# Mutating a minibinder against RimK

The target was the S6 modification enzyme RimK, modelled with this sequence: MKDLTTQTGIIVKCSKTAIEFFQNAQLVDFFSALEIPKEFQDIAVEFYDLIMENDHLAALLGCRGNYDIAIQIDEVTGTMTGWHWFK

The starting design was a minibinder of 74 residues: NIDLEAMSFDEVIEFLDELEKEYPDYADVISTLKDMFREARDAAEEYAPELLAARKKEDTNQVEKLLRRIKKQQ

This is the structural model for those sequences.
Amino acid sequence: MKDLTTQTGIIVKCSKTAIEFFQNAQLVDFFSALEIPKEFQDIAVEFYDLIMENDHLAALLGCRGNYDIAIQIDEVTGTMTGWHWFK
Amino acid sequence: NIDLEAMSFDEVIEFLDELEKEYPDYADVISTLKDMFREARDAAEEYAPELLAARKKEDTNQVEKLLRRIKKQQ
């Protein structure tokens, strides 16, 4: 899985079920696939990548069907701030 | 009910092993937390006592966060 370093120096690691945030090699936060909106849990398969969209972190969630979901995550709080379909 | 700060590193690791069996959907986070506790345990002689305590407190905070999120999912 690819690591991503935020502008604030947090190292973000993507696993199939979680996005994990590290500072000084220590886990300081995480976002679980089970924390996505309930409406998507039936189609969600796994996280597969991390991207920066306009300087904001997004986790790419693989889904059943024609589109995936980009989950926008606040790197400070580890919480979802938004989402959009991703092709 | 569970006072994680009172538990040894090994006791927390054993607790996390059991938690992983009950909540396999959190296995990646639980595995990471076990590694953090193992690393701190294995490096304990290299830490000043106050730094070891701070490391344990932070690792424990992440376990408590996990437990709160598990409860929220129910």

The site centred on the target's strand residues Q26 to S32, where hydrophobic L27, V28 and F30 lay beside acidic D29. It also took in E20 and F22, the loop residues S15 and T17, and the helical residues L34 and E35. The binder met this surface with helix 2, helix 3 and the loop before helix 2.

All structures and mutational effects described here came from computation, not experiment. Each round mutated the current lead, meaning the best design so far, and was judged against it.

## Round 1: E58Y and Q73D

In the binder's helix 3, E58 rested against target Q26, and Q73 against target L34. Changing them to tyrosine and aspartate was expected to reduce affinity greatly. The variant could not be placed reliably on the target, so no contacts explained the loss, and the starting design remained the lead.

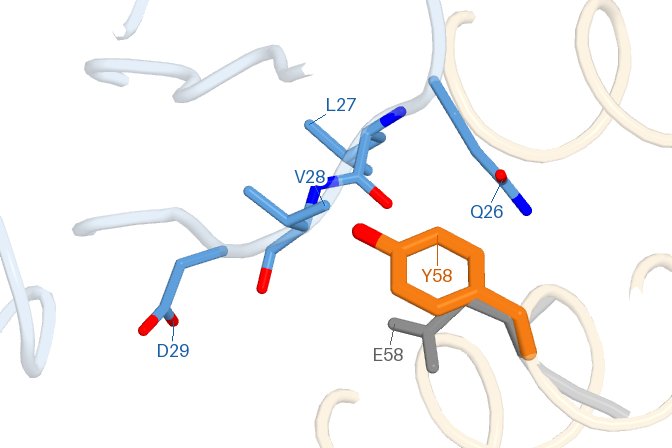
E58Y is overlaid on the lead's pose, with the old side chain in gray, the new one in orange, and target Q26, L27, V28 and D29 in blue. In every panel, a dashed line is a polar contact in that particular model; the discussion ignores those that don't recur across predictions.

## Round 2: E58G and R69A

Binder E58 touched only target Q26, whereas R69, also in helix 3, formed salt bridges with target D29 and E35 and a hydrogen bond to the F30 backbone. Predicted affinity was far lower, and the pair was dropped. No dependable binding mode emerged. Alanine cannot pair with an acidic patch and glycine tends to loosen helices, so either may have contributed.

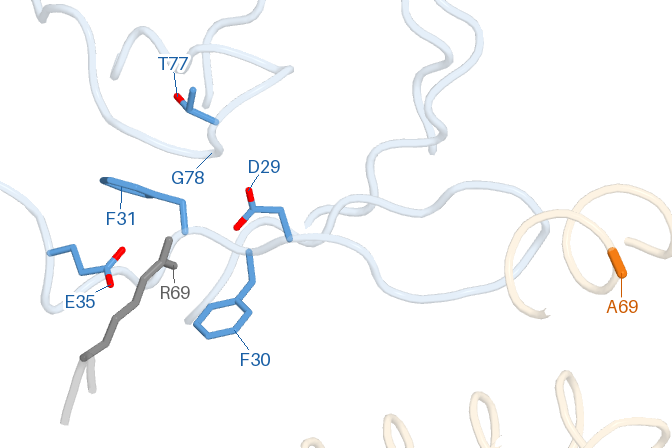
R69A is overlaid on the lead's pose near target D29, F30 and E35.

## Round 3: E58S and K65E

Besides altering the binder's E58 contact with target Q26, this round replaced K65 in helix 3, which paired with target D29 and lay against F30. The variant was inferior by the score and was set aside. Its position on the target was uncertain. Glutamate near target D29 could turn attraction into repulsion, although its effect was not separated from the serine's.

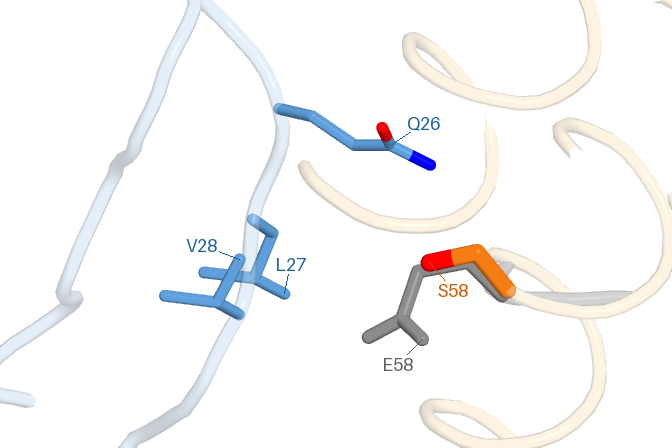
E58S is overlaid on the lead's pose beside target Q26, L27 and V28.

## Round 4: E58D and Q73L

Binder E58 and Q73, the neighbours of target Q26 and L34, became aspartate and leucine. Predicted affinity was about the same, and the lead was kept. L73 still touched target L34, but D58 had no lasting partner, and binder D59 lost its hydrogen bond to target Q26. Those Q26 contacts may have been dispensable, unless the leucine made up for them.

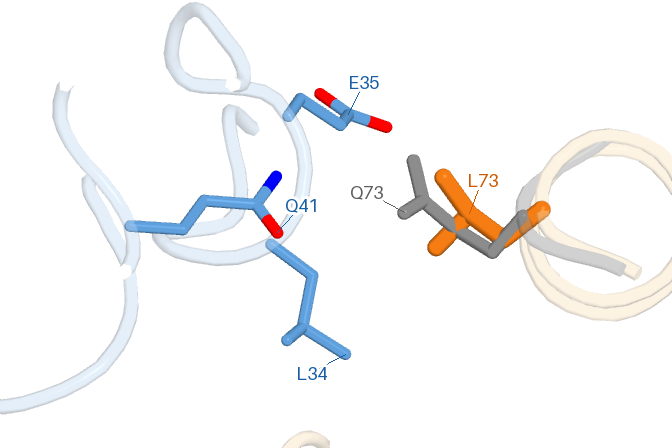
Q73L is shown with target L34, E35 and Q41.

## Round 5: T32V and E58W

T32, in the binder's helix 2, hydrogen-bonded to target E20 and nestled against F22 and L27, while binder E58 met target Q26. By the model, the double mutant was much less likely to bind, and it was discarded. It had no reliable placement. Valine resembles threonine in shape but lacks its hydroxyl, a plausible cost, though the bulky tryptophan could also have been responsible.

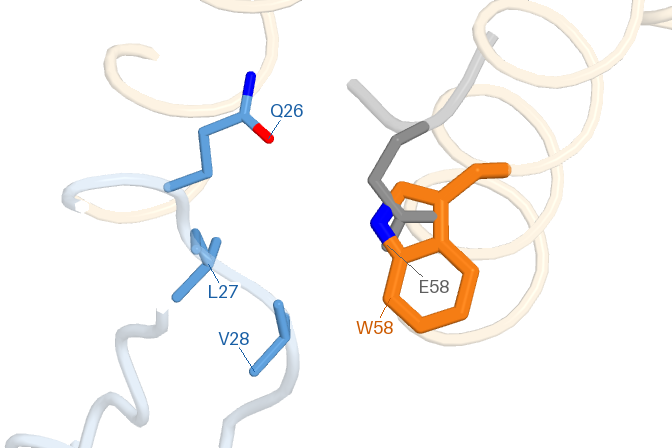
E58W is shown with target Q26, L27 and V28.

## Round 6: R55L and R69N

Two arginines of the binder's helix 3 were replaced: R55, which leaned on target Q26, and R69, which engaged target D29, F30 and E35. The change was expected to hurt badly and was not kept. No convincing complex was predicted. Removing two positive charges may have weakened attraction to this acidic target.

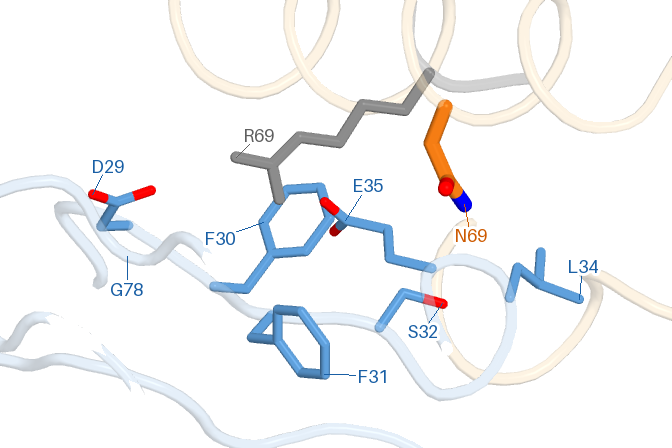
R69N is shown among target residues including D29, F30 and E35.

## Round 7: Y26W

Binder Y26, in the loop before helix 2, lay against target S32 and L34. Tryptophan here was expected to enhance affinity greatly, and the variant became the current lead.

W26 kept both contacts and also reached target E35. Its larger ring probably covered this edge of the site more fully. As the only mutation, it accounted for the gain, which came even though binder D28 lost its close fit against target S15 and its hydrogen bond to the T17 backbone.

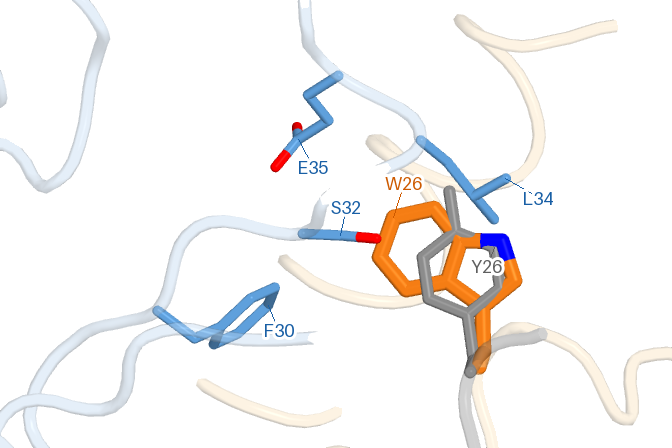
Y26W is shown with target F30, S32, L34 and E35.

## Round 8: Q62F

Q62, in the binder's helix 3, touched target L27 and V28 and hydrogen-bonded to the V28 backbone. With phenylalanine, predicted affinity fell far below that of the lead, which was retained. The model found no trustworthy arrangement. A glutamine amide can satisfy exposed backbone groups on a strand, whereas a phenyl ring might bury them without a partner.

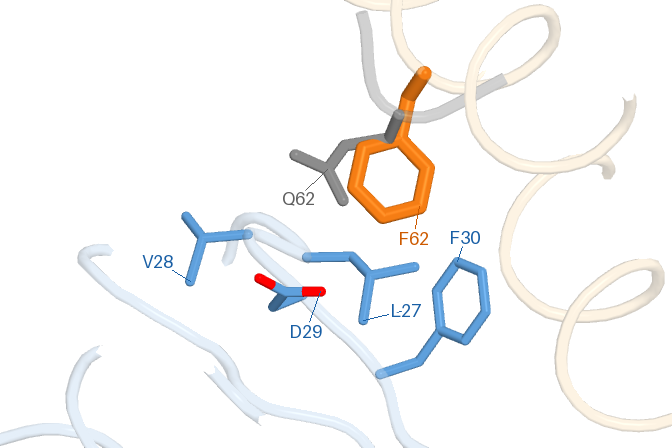
Q62F is shown with target L27, V28, D29 and F30.

## Round 9: E39D and R69Q

E39, in the binder's helix 2, only grazed target A25, while binder R69 bridged target D29 and E35. This variant was far inferior by the score and was dropped. D39 made no persistent contact. Q69 touched target E35 without the salt bridges or the F30 backbone bond, and the binder's loop lost its contacts from D25 to target L34 and from W26 to target E35. The missing charge at 69 seemed the likelier cause, though it was not tested alone.

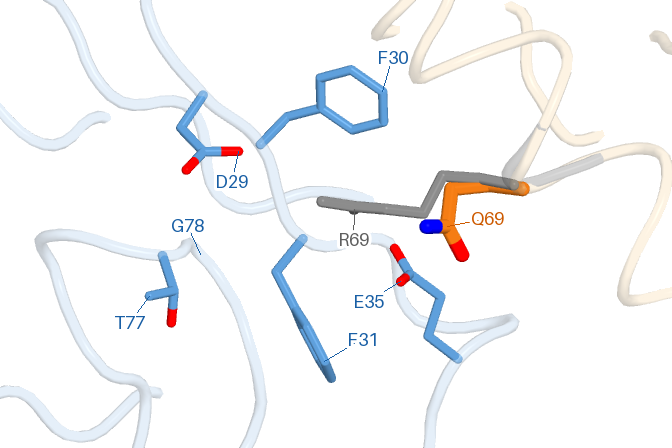
R69Q is shown with target residues including D29, F30 and E35.

## Round 10: E58L and R69F

In the current lead, E58 just brushed target Q26, and R69 held target D29, F30 and E35. Making both hydrophobic was expected to reduce affinity sharply, so neither change was kept. Neither new side chain stayed in contact with the target. The same loop contacts vanished as in round 9, along with the hydrogen bond from binder D28 to target T17. A nonpolar ring was presumably a poor match for the acidic patch.

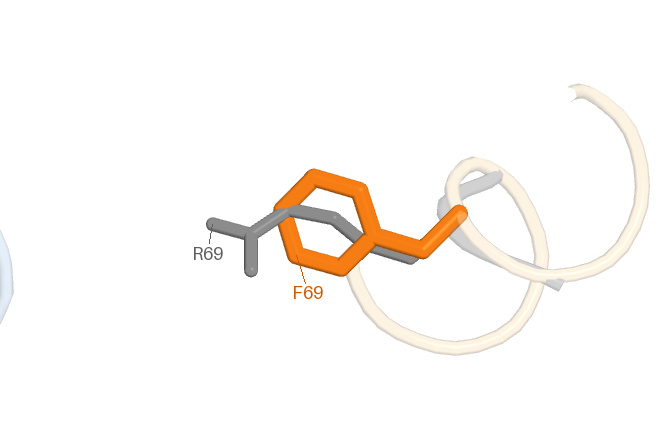
R69F is shown with the old binder laid onto the new pose and no target residue near enough to draw.

## Round 11: M36I

Binder M36, in helix 2, lay across target Q26 and L27. Isoleucine made the design much less likely to bind, by the model, and was rejected. The binding mode was unresolved. Both residues are hydrophobic, so shape may have mattered: isoleucine branches next to the backbone and could crowd a space that methionine fitted.

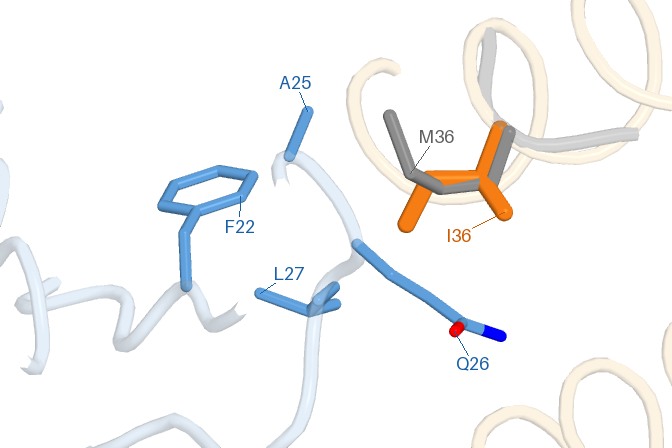
M36I is overlaid on the lead's pose near target F22, A25, Q26 and L27.

## Round 12: L66P

L66, in the binder's helix 3, sat against target F30. Predicted affinity was far lower with proline, and the lead stood. The variant could not be positioned with confidence. Proline lacks the backbone NH that a helix needs, so it probably distorted helix 3 as well as removing a hydrophobic contact.

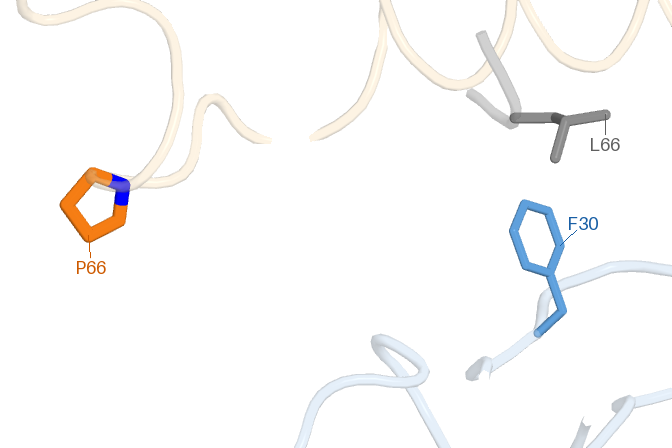
L66P is overlaid on the lead's pose beside target F30.

## Round 13: Q62K and K65R

Binder Q62 hydrogen-bonded to the backbone of target V28, and binder K65 contacted target D29 and F30. Together, the replacements were expected to hurt greatly and were discarded.

K62 bonded to the backbone of target L27 instead. R65 kept the salt bridge to target D29 and reached the T77 backbone, but left F30. Binder R55 and D59 both lost hold of target Q26. The new hydrogen bonds apparently did not repay the loss of the original fit.

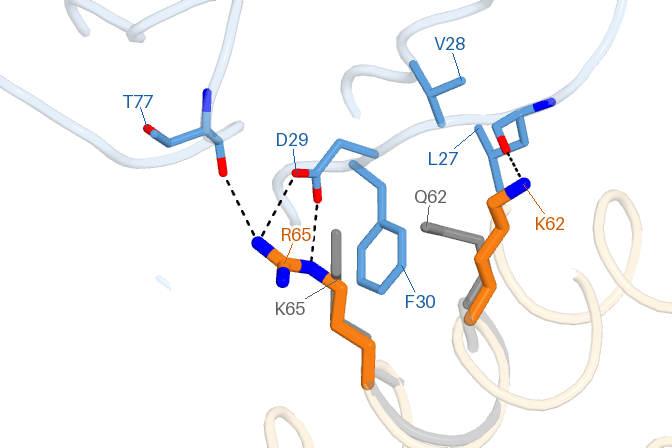
Q62K and K65R are shown with target L27, V28, D29, F30 and T77.

## Round 14: D59Y and Q73N

In the lead's helix 3, D59 hydrogen-bonded to target Q26, and Q73 now touched target E35. The double mutant was far inferior by the score and went no further. Y59 lay against target Q26 without the hydrogen bond, while N73 only skimmed target L34 and E35. Since losing that bond was tolerated in round 4, tyrosine's bulk was a possible cause, but the contacts did not settle it.

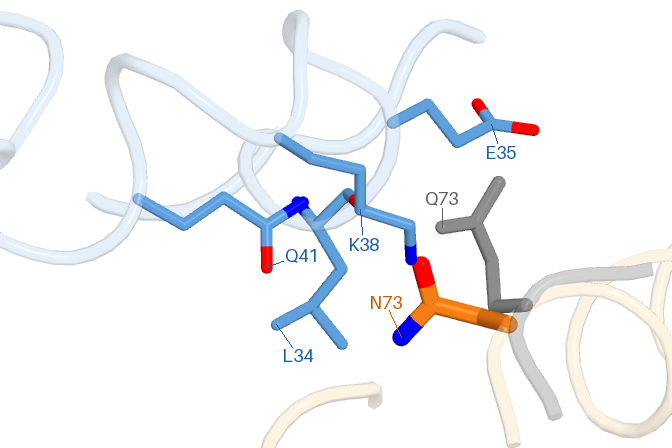
Q73N is shown with target L34, E35, K38 and Q41.

## Round 15: E58N and R69A

Binder E58 had only a faint contact with target Q26, while binder R69 paired with target D29 and E35. Predicted affinity dropped steeply, leaving the lead unchanged. The binder shifted on the target: N58 found no stable partner, and A69 grazed target S32 and L34. Binder D25, W26 and D28 also lost contacts, suggesting that a long, positive side chain at 69 helped to position the whole binder.

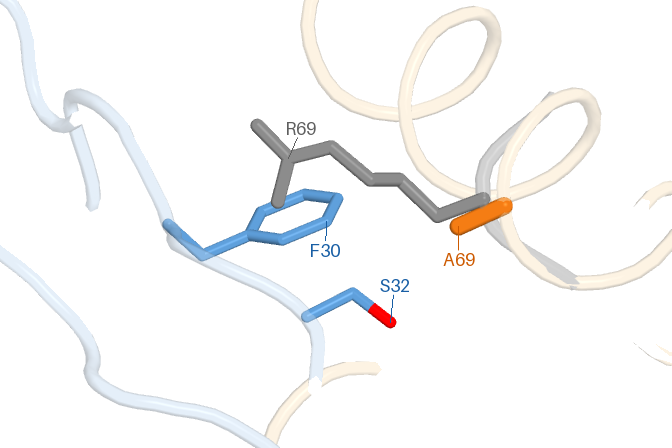
R69A is shown near target F30 and S32, with the old binder laid onto the new pose.

## Round 16: R69K and Q73N

Binder R69 bridged target D29 and E35 and bonded to the F30 backbone, while binder Q73 touched target E35. Predicted affinity was higher with lysine and asparagine, and both joined W26 in the current lead.

K69 kept the backbone bond and the salt bridge to target E35, though not the one to D29. N73 lightly touched target L34, and the loop contacts from binder D25 to target L34 and from binder W26 to target E35 were lost. Unlike the earlier substitutes at 69, lysine preserved the positive charge, which probably explained why it was tolerated. The contacts did not explain the gain itself, and neither mutation could be credited alone.

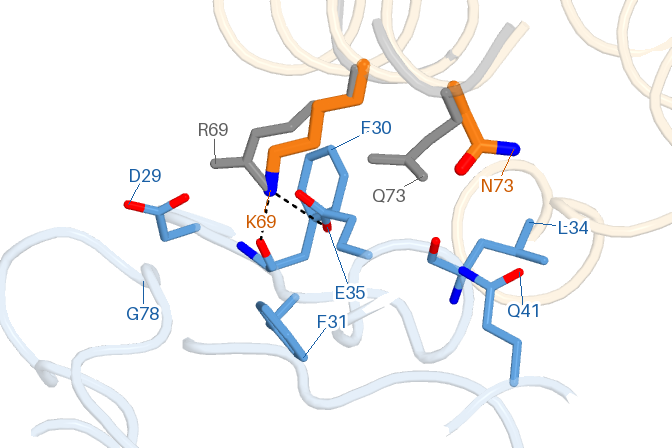
R69K and Q73N are shown with target residues including D29, F30, L34 and E35.

## Round 17: D28V and M36D

In the binder's helix 2, D28 hydrogen-bonded to target S15 and T17, and M36 rested on target F22, Q26 and L27. The pair of mutations was expected to enhance affinity and was carried into the current lead.

The new valine made only glancing contacts with target S15, T17, A18 and E20, but D36 gained a hydrogen bond to the backbone of target L27. Binder N73 settled against target E35, and binder E58 left target Q26. The backbone bond may have helped, as may removing a negative charge near target E20, but the two effects were not separated.

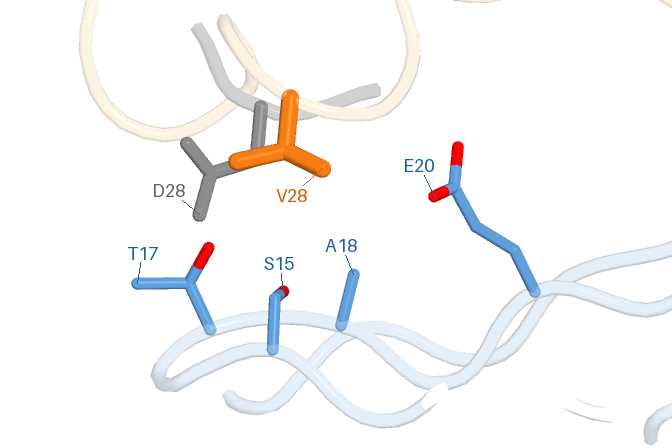
D28V is shown with target S15, T17, A18 and E20.

## Round 18: R55D and L66S

In the binder's helix 3, R55 lay against target Q26, and L66 against target F30. By the model, the variant was much less likely to bind, and it was not adopted. No well-defined complex emerged. Serine would offer target F30 little hydrophobic cover, and aspartate would add negative charge near an acidic target, so either could have hurt.

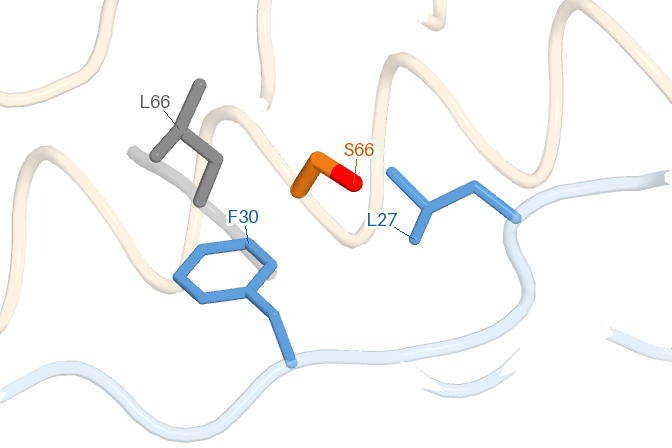
L66S is shown with target L27 and F30.

## The resulting design

The best design was the lead from round 17, carrying Y26W, D28V, M36D, R69K and Q73N. Its predicted affinity was far higher than the starting design's, and its interface was modelled with confidence.

Its sequence was: NIDLEAMSFDEVIEFLDELEKEYPDWAVVISTLKDDFREARDAAEEYAPELLAARKKEDTNQVEKLLRKIKKNQ

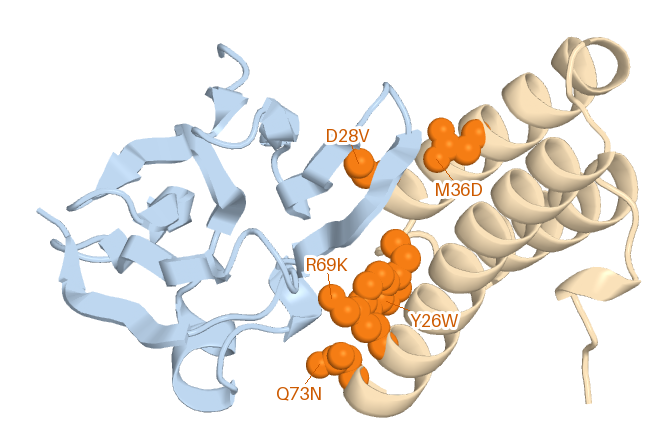
The whole final complex is shown with the target in pale blue, the binder in pale orange and the mutated side chains as orange spheres.

## What this target wants from a binder

The predictions favored a large aromatic residue at binder position 26, where tryptophan covered target S32, L34 and E35 in the final complex. This was the only gain traced to a single mutation. At the hydrophobic centre, binder V29 and L66 met target F30, and binder L33 met target L27, although positions 29 and 33 were never varied.

Around that centre, the favored design used side chains to hydrogen-bond to the target's strand backbone: binder D36 to target L27, Q62 to target V28, and K69 to target F30. It placed lysines at 65 and 69 opposite target D29 and E35, kept the hydroxyl-bearing T32 beside target E20, and kept R55 against target Q26. Binder V28 and N73 arrived in paired mutations, so their individual value remained uncertain.

Among single mutations, the predictions disfavored phenylalanine at 62, isoleucine at 36 and proline at 66. On the less direct evidence of pairs, they also disfavored an uncharged residue at 69, an acid at 55 or 65, serine at 66, and bulky aromatics at 58 or 59.